The target is the tellurite resistance protein from Alphaproteobacteria.

Target sequence: MSYVRWSRNVNSHKTPSNQRPEGLPDGVEPYRQSPVFTQDSVPDAFLQEHNTKDGVWAVIHVDSGKLFFEVPSTGTEKTLEAGDITVAEPVVPHRVEPIGAVSFWVEFWR

Starting minibinder: QISEEERKELLSIFLIALMQEPPEEPRGYIRLLARLIRAVRNGEALSPEEQRLAREAIEEYASPSERRRAEEILERYINQ

Predicted structure:
Amino acid sequence: MSYVRWSRNVNSHKTPSNQRPEGLPDGVEPYRQSPVFTQDSVPDAFLQEHNTKDGVWAVIHVDSGKLFFEVPSTGTEKTLEAGDITVAEPVVPHRVEPIGAVSFWVEFWR
Amino acid sequence: QISEEERKELLSIFLIALMQEPPEEPRGYIRLLARLIRAVRNGEALSPEEQRLAREAIEEYASPSERRRAEEILERYINQ
């Protein structure tokens, strides 16, 4: 088991994506990546409704396994699998839930 | 006093705040937020600056349905 360090933008390992996820407005750009989370390391707040601040999109990337994604206010429910992404819009409460073993990470855009 | 579950609820909000802060924020803000997280994890008293930051983080980052509960938990923590 390895810890995923908080990314610091000191060695350029973090590269802005050239492939823009659908659902992002023109002019926003990525500025931060989370560590990789697993079913054992996901913050409890992610399992409950939470949101980003105004002007901040969260792009959720699933690397392996399955991750449930829900937006209760709109009734959106998705099961994300390896290679899938989804976008959480600013301020809109959402949550995730691991379905068994999973790895995923979040990229914040503004 | 707050329970372990209540502590995790507060810490999750503060972690979400830390994760979203853009790099141009003043260095002191991110460092203060990290100190707040460590203090709450360890059950330590909060400085006035940390108390203010904690209230601001809840207002900005807790969802509307979670905000009042998080404020109540924080106030019990501060007044212990």

All structures and binding outcomes here were computed with a model, and none was measured.

## Step 1: E24R/P64G/E66K

The binder's Glu24 formed a salt bridge with target Arg110, while Pro64 grazed target Pro93 and Glu66 grazed target Gln48 and Glu49. After the swaps, predicted affinity was essentially unchanged, and the starting design remained the reference. Arg24 and Gly64 made no lasting contact, and Lys66 rested against Gln48. The salt bridge may have been dispensable, or another swap may have offset its loss.

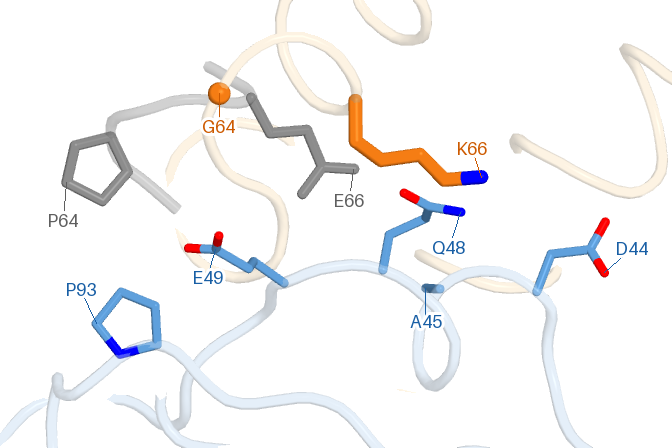
E66K and P64G near target Gln48, Glu49 and Pro93, with old side chains in gray, new ones in orange and target residues in blue. Each close-up shows one of several predicted models, with close polar atoms joined by dashes; the description keeps to bonds found in a majority of the models.

## Step 2: Q20A/E66T

Gln20, ending the binder's first helix, hydrogen-bonded to the target backbone at Asn51 and Lys53 and lay against Thr52 and Phe108. Glu66 was peripheral. The variant came out far ahead in the prediction and became the reference.

Ala20 kept the Phe108 contact and a backbone hydrogen bond to target Tyr31. Binder Glu60 and Tyr61 now bonded to Asn51 through their backbones, and Tyr61 reached Thr52. Removing glutamine probably let the third helix settle against this target loop, although Thr66, still only brushing Gln48 and Glu49, may have contributed.

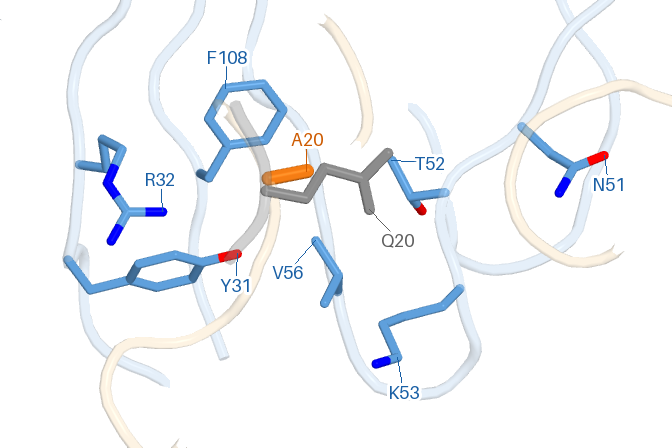
Q20A among target Tyr31, Asn51, Thr52, Lys53 and Phe108.

## Step 3: E21D/I37W

The binder's loop residue Glu21 had a backbone hydrogen bond to target Arg32 and a salt bridge with target Lys53. Ile37, in the second helix, had no stable target contact. Predicted affinity rose, and both swaps joined the reference.

Asp21 kept both interactions and Trp37 stayed off the target, while binder Leu15 and Leu18 gained contacts with target Pro43 and Tyr3, respectively. A shorter acid or a bulkier second helix may have repositioned the first helix, but the two effects were not separated.

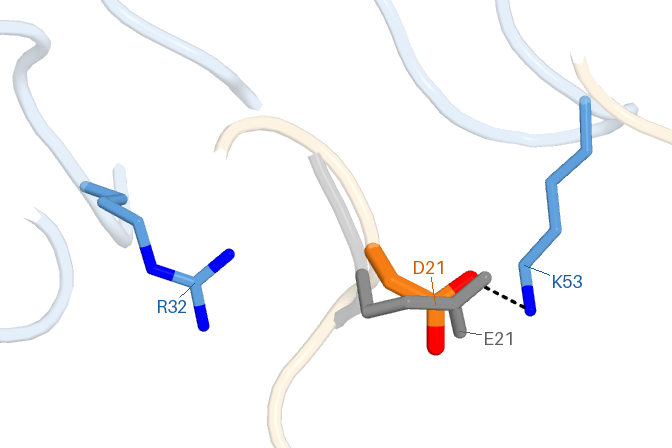
E21D beside target Arg32 and Lys53.

## Step 4: A20V/P22K

Binder Ala20 sat against target Phe108, and Pro22 against target Tyr31, Lys53, Val56 and Arg110. This variant ranked far lower in the prediction and was dropped. The model could not place it reliably. Branched valine may have crowded a tight site, while lysine would have loosened the loop and brought positive charge near two basic target residues.

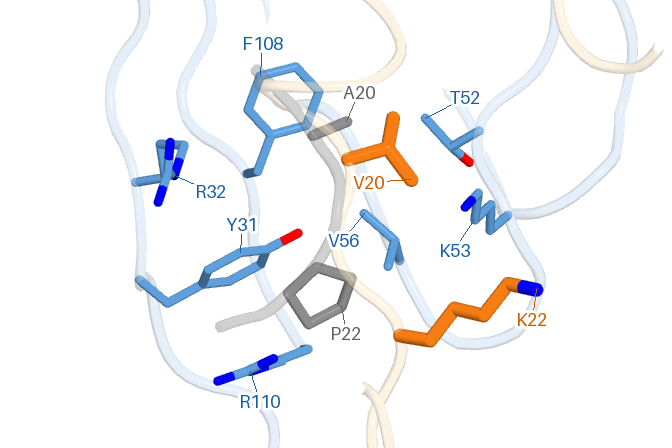
A20V and P22K near target Tyr31, Lys53, Val56, Phe108 and Arg110.

## Step 5: L15E/Y61F

Leu15, in the binder's first helix, touched target Trp6 and Pro43, and Tyr61, in the third, touched target Thr52 and Lys53. Predicted affinity fell sharply, so the reference stood. Phe61 preserved the ring's contacts, whereas Glu15 lost Trp6 and only skimmed Pro43. A charge on this nonpolar patch was the likelier cause, though the missing tyrosine hydroxyl could also have mattered.

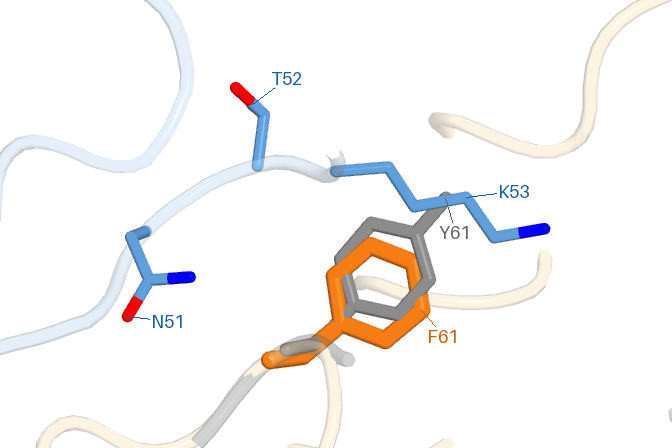
Y61F beside target Asn51, Thr52 and Lys53.

## Step 6: L15Q/L18F

Binder Leu15 lay against target Trp6 and Pro43, and nearby Leu18 against target Tyr3. By the model, the variant was less likely to bind, and it was set aside. Gln15 made only glancing contact with target Met1, Pro43 and Ala45, and Phe18 with target Trp6 and Arg32. Neither a polar amide nor a rigid ring seemed to fit as closely as leucine had.

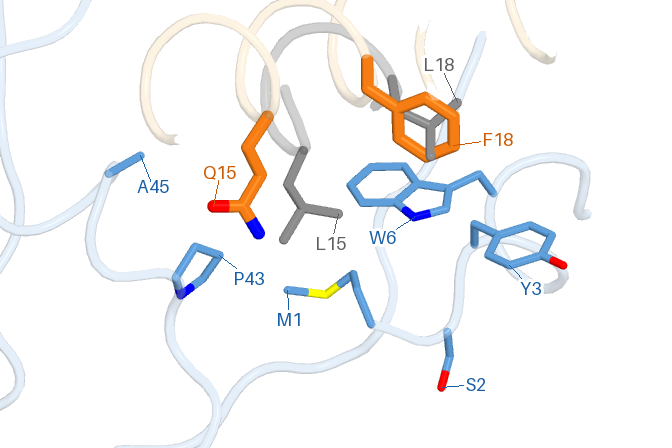
L15Q and L18F near target Met1, Tyr3, Trp6, Pro43 and Ala45.

## Step 7: A20P/A34G

The binder's Ala20 bonded through its backbone to target Tyr31 and touched Phe108, while Ala34, in the second helix, touched target Tyr3. The pair came out far behind in the prediction and was discarded. No dependable binding arrangement emerged. Proline lacks a backbone NH and glycine tends to weaken helices, so either could have distorted the binding surface.

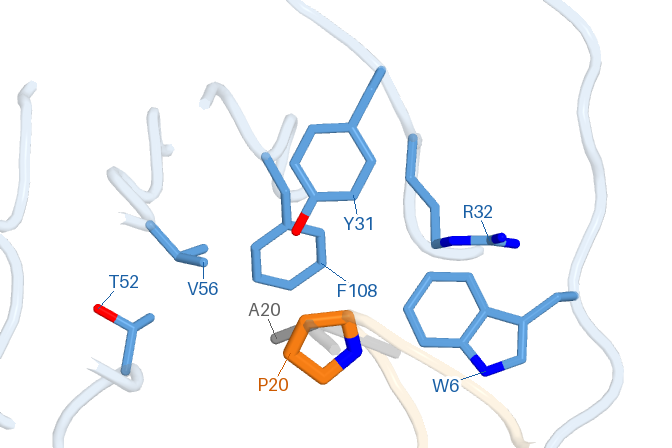
A20P near target Tyr31, Arg32, Thr52 and Phe108.

## Step 8: K8T/A34N

Lys8, in the binder's first helix, had no persistent target contact, and Ala34 met target Tyr3. Predicted affinity dropped steeply, leaving the reference in place. The modelled complex was too uncertain to explain why. Threonine and asparagine both suit helices less well than the residues they replaced, which may have mattered more than the Tyr3 contact.

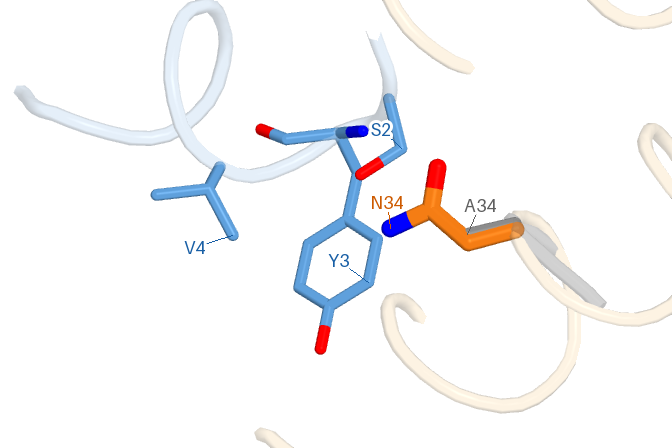
A34N, laid onto the reference's pose, near target Ser2, Tyr3 and Val4.

## Step 9: R38Y/Y61W

Binder Arg38, in the second helix, did not engage the target, while Tyr61 rested against target Thr52 and Lys53. The model ranked the variant lower, and it was not kept. Tyr38 also stayed clear, and Trp61 retained the ring's contacts. However, binder Pro22 lost target Val56 and binder Glu60 lost target Lys53, suggesting that the larger ring displaced its neighbors.

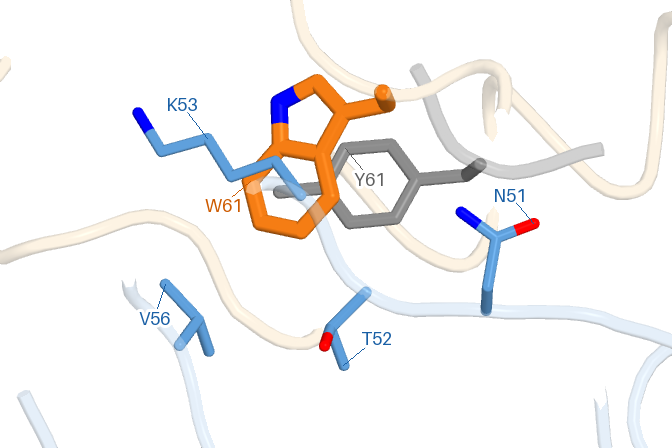
Y61W near target Asn51, Thr52, Lys53 and Val56.

## Step 10: I30H/R31K

In the binder's second helix, Ile30 leaned on target Tyr3 and Arg31 just reached it. Predicted affinity fell, and the reference was retained. His30 only brushed target Ser7 and Arg32, and Lys31 made no firm contact. Binder Asp21 traded its salt bridge with target Lys53 for one with Arg32, and Pro22 lost target Val56. Changes in this helix apparently reached the preceding loop.

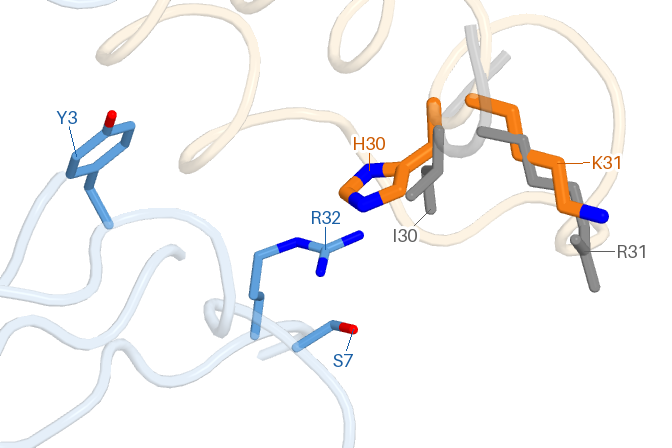
I30H and R31K near target Tyr3, Ser7 and Arg32.

## Step 11: I16A/S63Y

The binder's Ile16 nestled among target Ala45, Phe46 and His50, and Ser63, in the loop after the third helix, touched target Pro93. The variant was far less likely to bind, by the model, and was rejected. Its position on the target was unresolved. Alanine would have left a hydrophobic site underfilled, and tyrosine may have been too bulky beside the target loop.

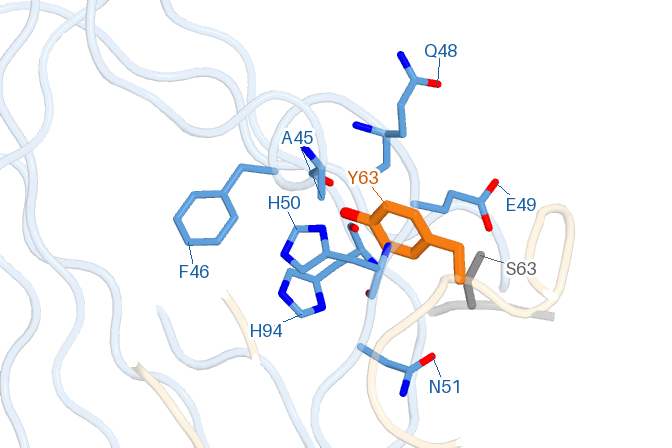
S63Y, laid onto the reference's pose, near target Gln48, Glu49, His50 and Asn51.

## Step 12: E60D/Y61D

Binder Glu60 lay along target Lys53, and Tyr61 covered target Thr52 and Lys53. Predicted affinity fell a long way, and neither swap was kept. The model found no convincing complex. Although acids might seem suited to a lysine, aspartates could not supply the ring's broad surface, and they may have weakened the end of the helix.

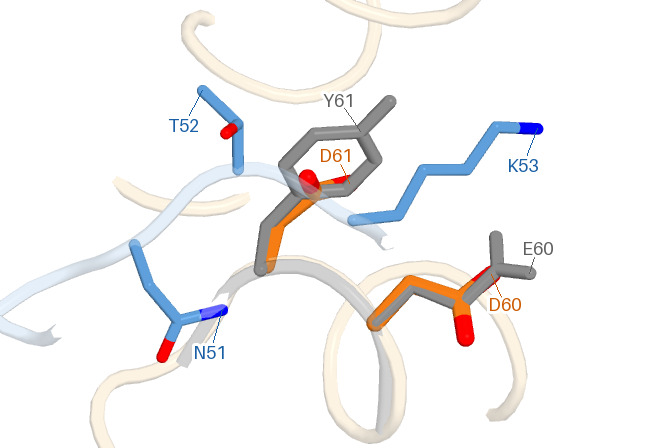
E60D and Y61D, laid onto the reference's pose, beside target Asn51, Thr52 and Lys53.

## Step 13: L15M/I16Y

The binder's Leu15 contacted target Trp6 and Pro43, and Ile16 contacted target Ala45, Phe46 and His50. This pair landed far behind in the prediction and was abandoned. No trustworthy placement was obtained. Since methionine is a fairly mild replacement for leucine, the stronger suspect was tyrosine overfilling the isoleucine site.

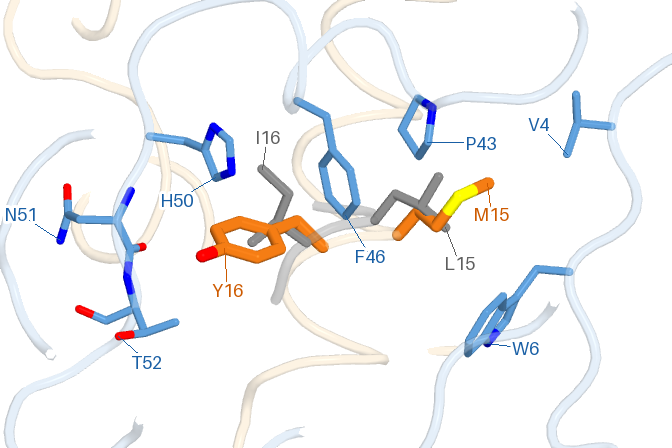
L15M and I16Y near target Trp6, Pro43, Phe46 and His50.

## Step 14: I16V/A20Q/I30M

Binder Ile16 touched target Ala45, Phe46 and His50, Ala20 touched target Phe108, and Ile30 touched target Tyr3. The model ranked the combination far lower, so the reference held.

Val16 reached only Phe46, and Met30 lost Tyr3. Gln20 recovered its hydrogen bonds to the target backbone at Asn51 and Lys53, but binder Pro22 lost Lys53 and Val56. The extra bonds apparently did not repay the lost packing. This agreed with step 2, though neither step isolated position 20.

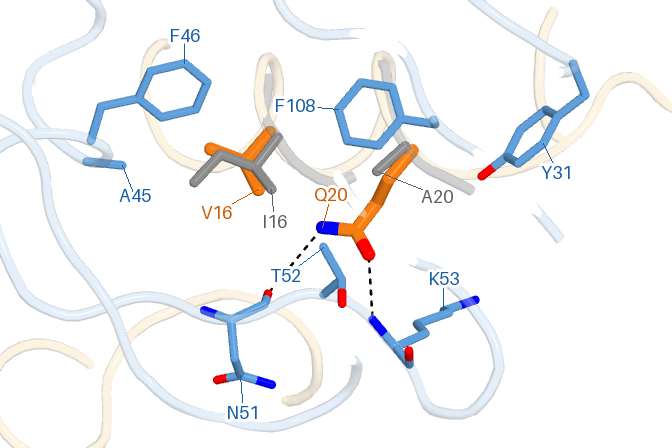
I16V and A20Q near target Ala45, Phe46, Asn51, Lys53 and Phe108.

## Step 15: I30V/R31E

Binder Ile30 sat against target Tyr3, with Arg31 at the fringe of that contact. The variant came out behind in the prediction and was not carried forward. Neither new residue held the target. Binder Asp21 lost its salt bridge to target Lys53, and Pro22 left target Tyr31 and Val56. As in step 10, the original pair seemed to help position the loop.

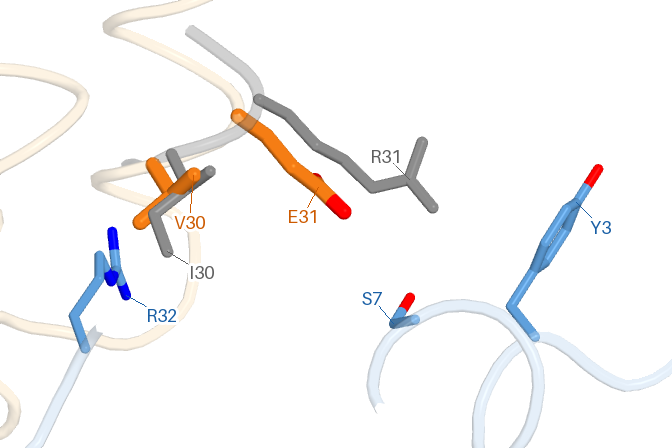
I30V and R31E near target Tyr3, Ser7 and Arg32.

## Step 16: E9L/A34M/A62M

Glu9, in the binder's first helix, had no regular target contact. Ala34 touched target Tyr3, and the loop residue Ala62 grazed target Asn51. Predicted affinity rose, and this became the reference.

Leu9 now lay against target Asp44 and Ala45, and Met62 also reached Ala45. Covering that alanine and removing an acid near Asp44 were plausible gains, though no swap was tested alone. Met34 and binder Leu18 no longer touched Tyr3, so those contacts appeared dispensable.

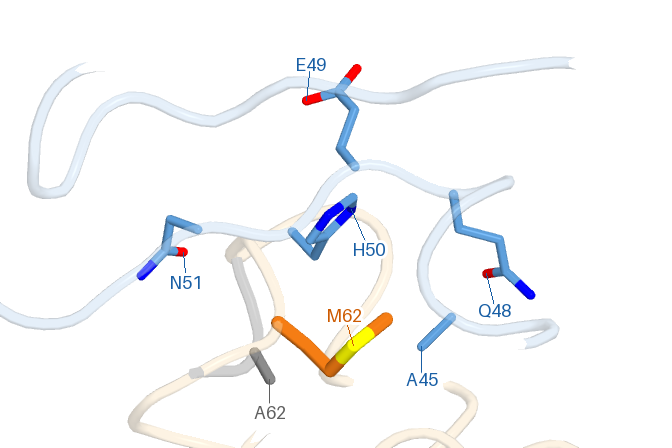
A62M near target Ala45, Glu49, His50 and Asn51.

## The final design

The step 16 design was the best overall. It carried E9L/Q20A/E21D/A34M/I37W/A62M/E66T and ranked far above the start in predicted affinity, with a confidently modelled interface.

Final sequence: QISEEERKLLLSIFLIALMADPPEEPRGYIRLLMRLWRAVRNGEALSPEEQRLAREAIEEYMSPSTRRRAEEILERYINQ

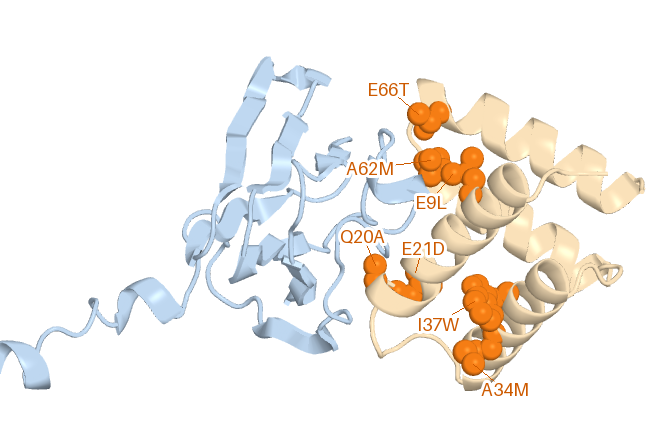
The whole final complex, with the target in pale blue, the binder in pale orange and side chains that differ from the start as orange spheres.

## What this target wants

Every step changed several residues, so these preferences are inferences. The predictions favored a largely nonpolar face on the binder's first helix: Leu9 at target Asp44 and Ala45, Leu15 at Pro43, and Ile16 at Phe46 and His50. Binder Ser12 bonded to the target backbone at Ala45, and Met19 spanned target Phe37, Phe46 and Phe108, though neither was varied. Position 20 did best as alanine, small enough to leave room at target Asn51 and Thr52.

In the following binder loop, the predictions favored keeping an acid at 21 for target Lys53 and proline at 22 beside target Arg110. Further along, they favored tyrosine at 61 against target Thr52 and Lys53, backbone bonds from 60 and 61 to target Asn51, and methionine at 62 over target Ala45. Binder Ser63 and Thr66 added hydrogen bonds to target Glu49.

The predictions argued against polar residues at binder position 15, smaller or aromatic ones at 16, bulk or proline at 20, helix-weakening residues at 34, and disturbing Ile30, Arg31 or Tyr61. Close fit and a well-supported backbone appeared to matter more than any individual side-chain hydrogen bond.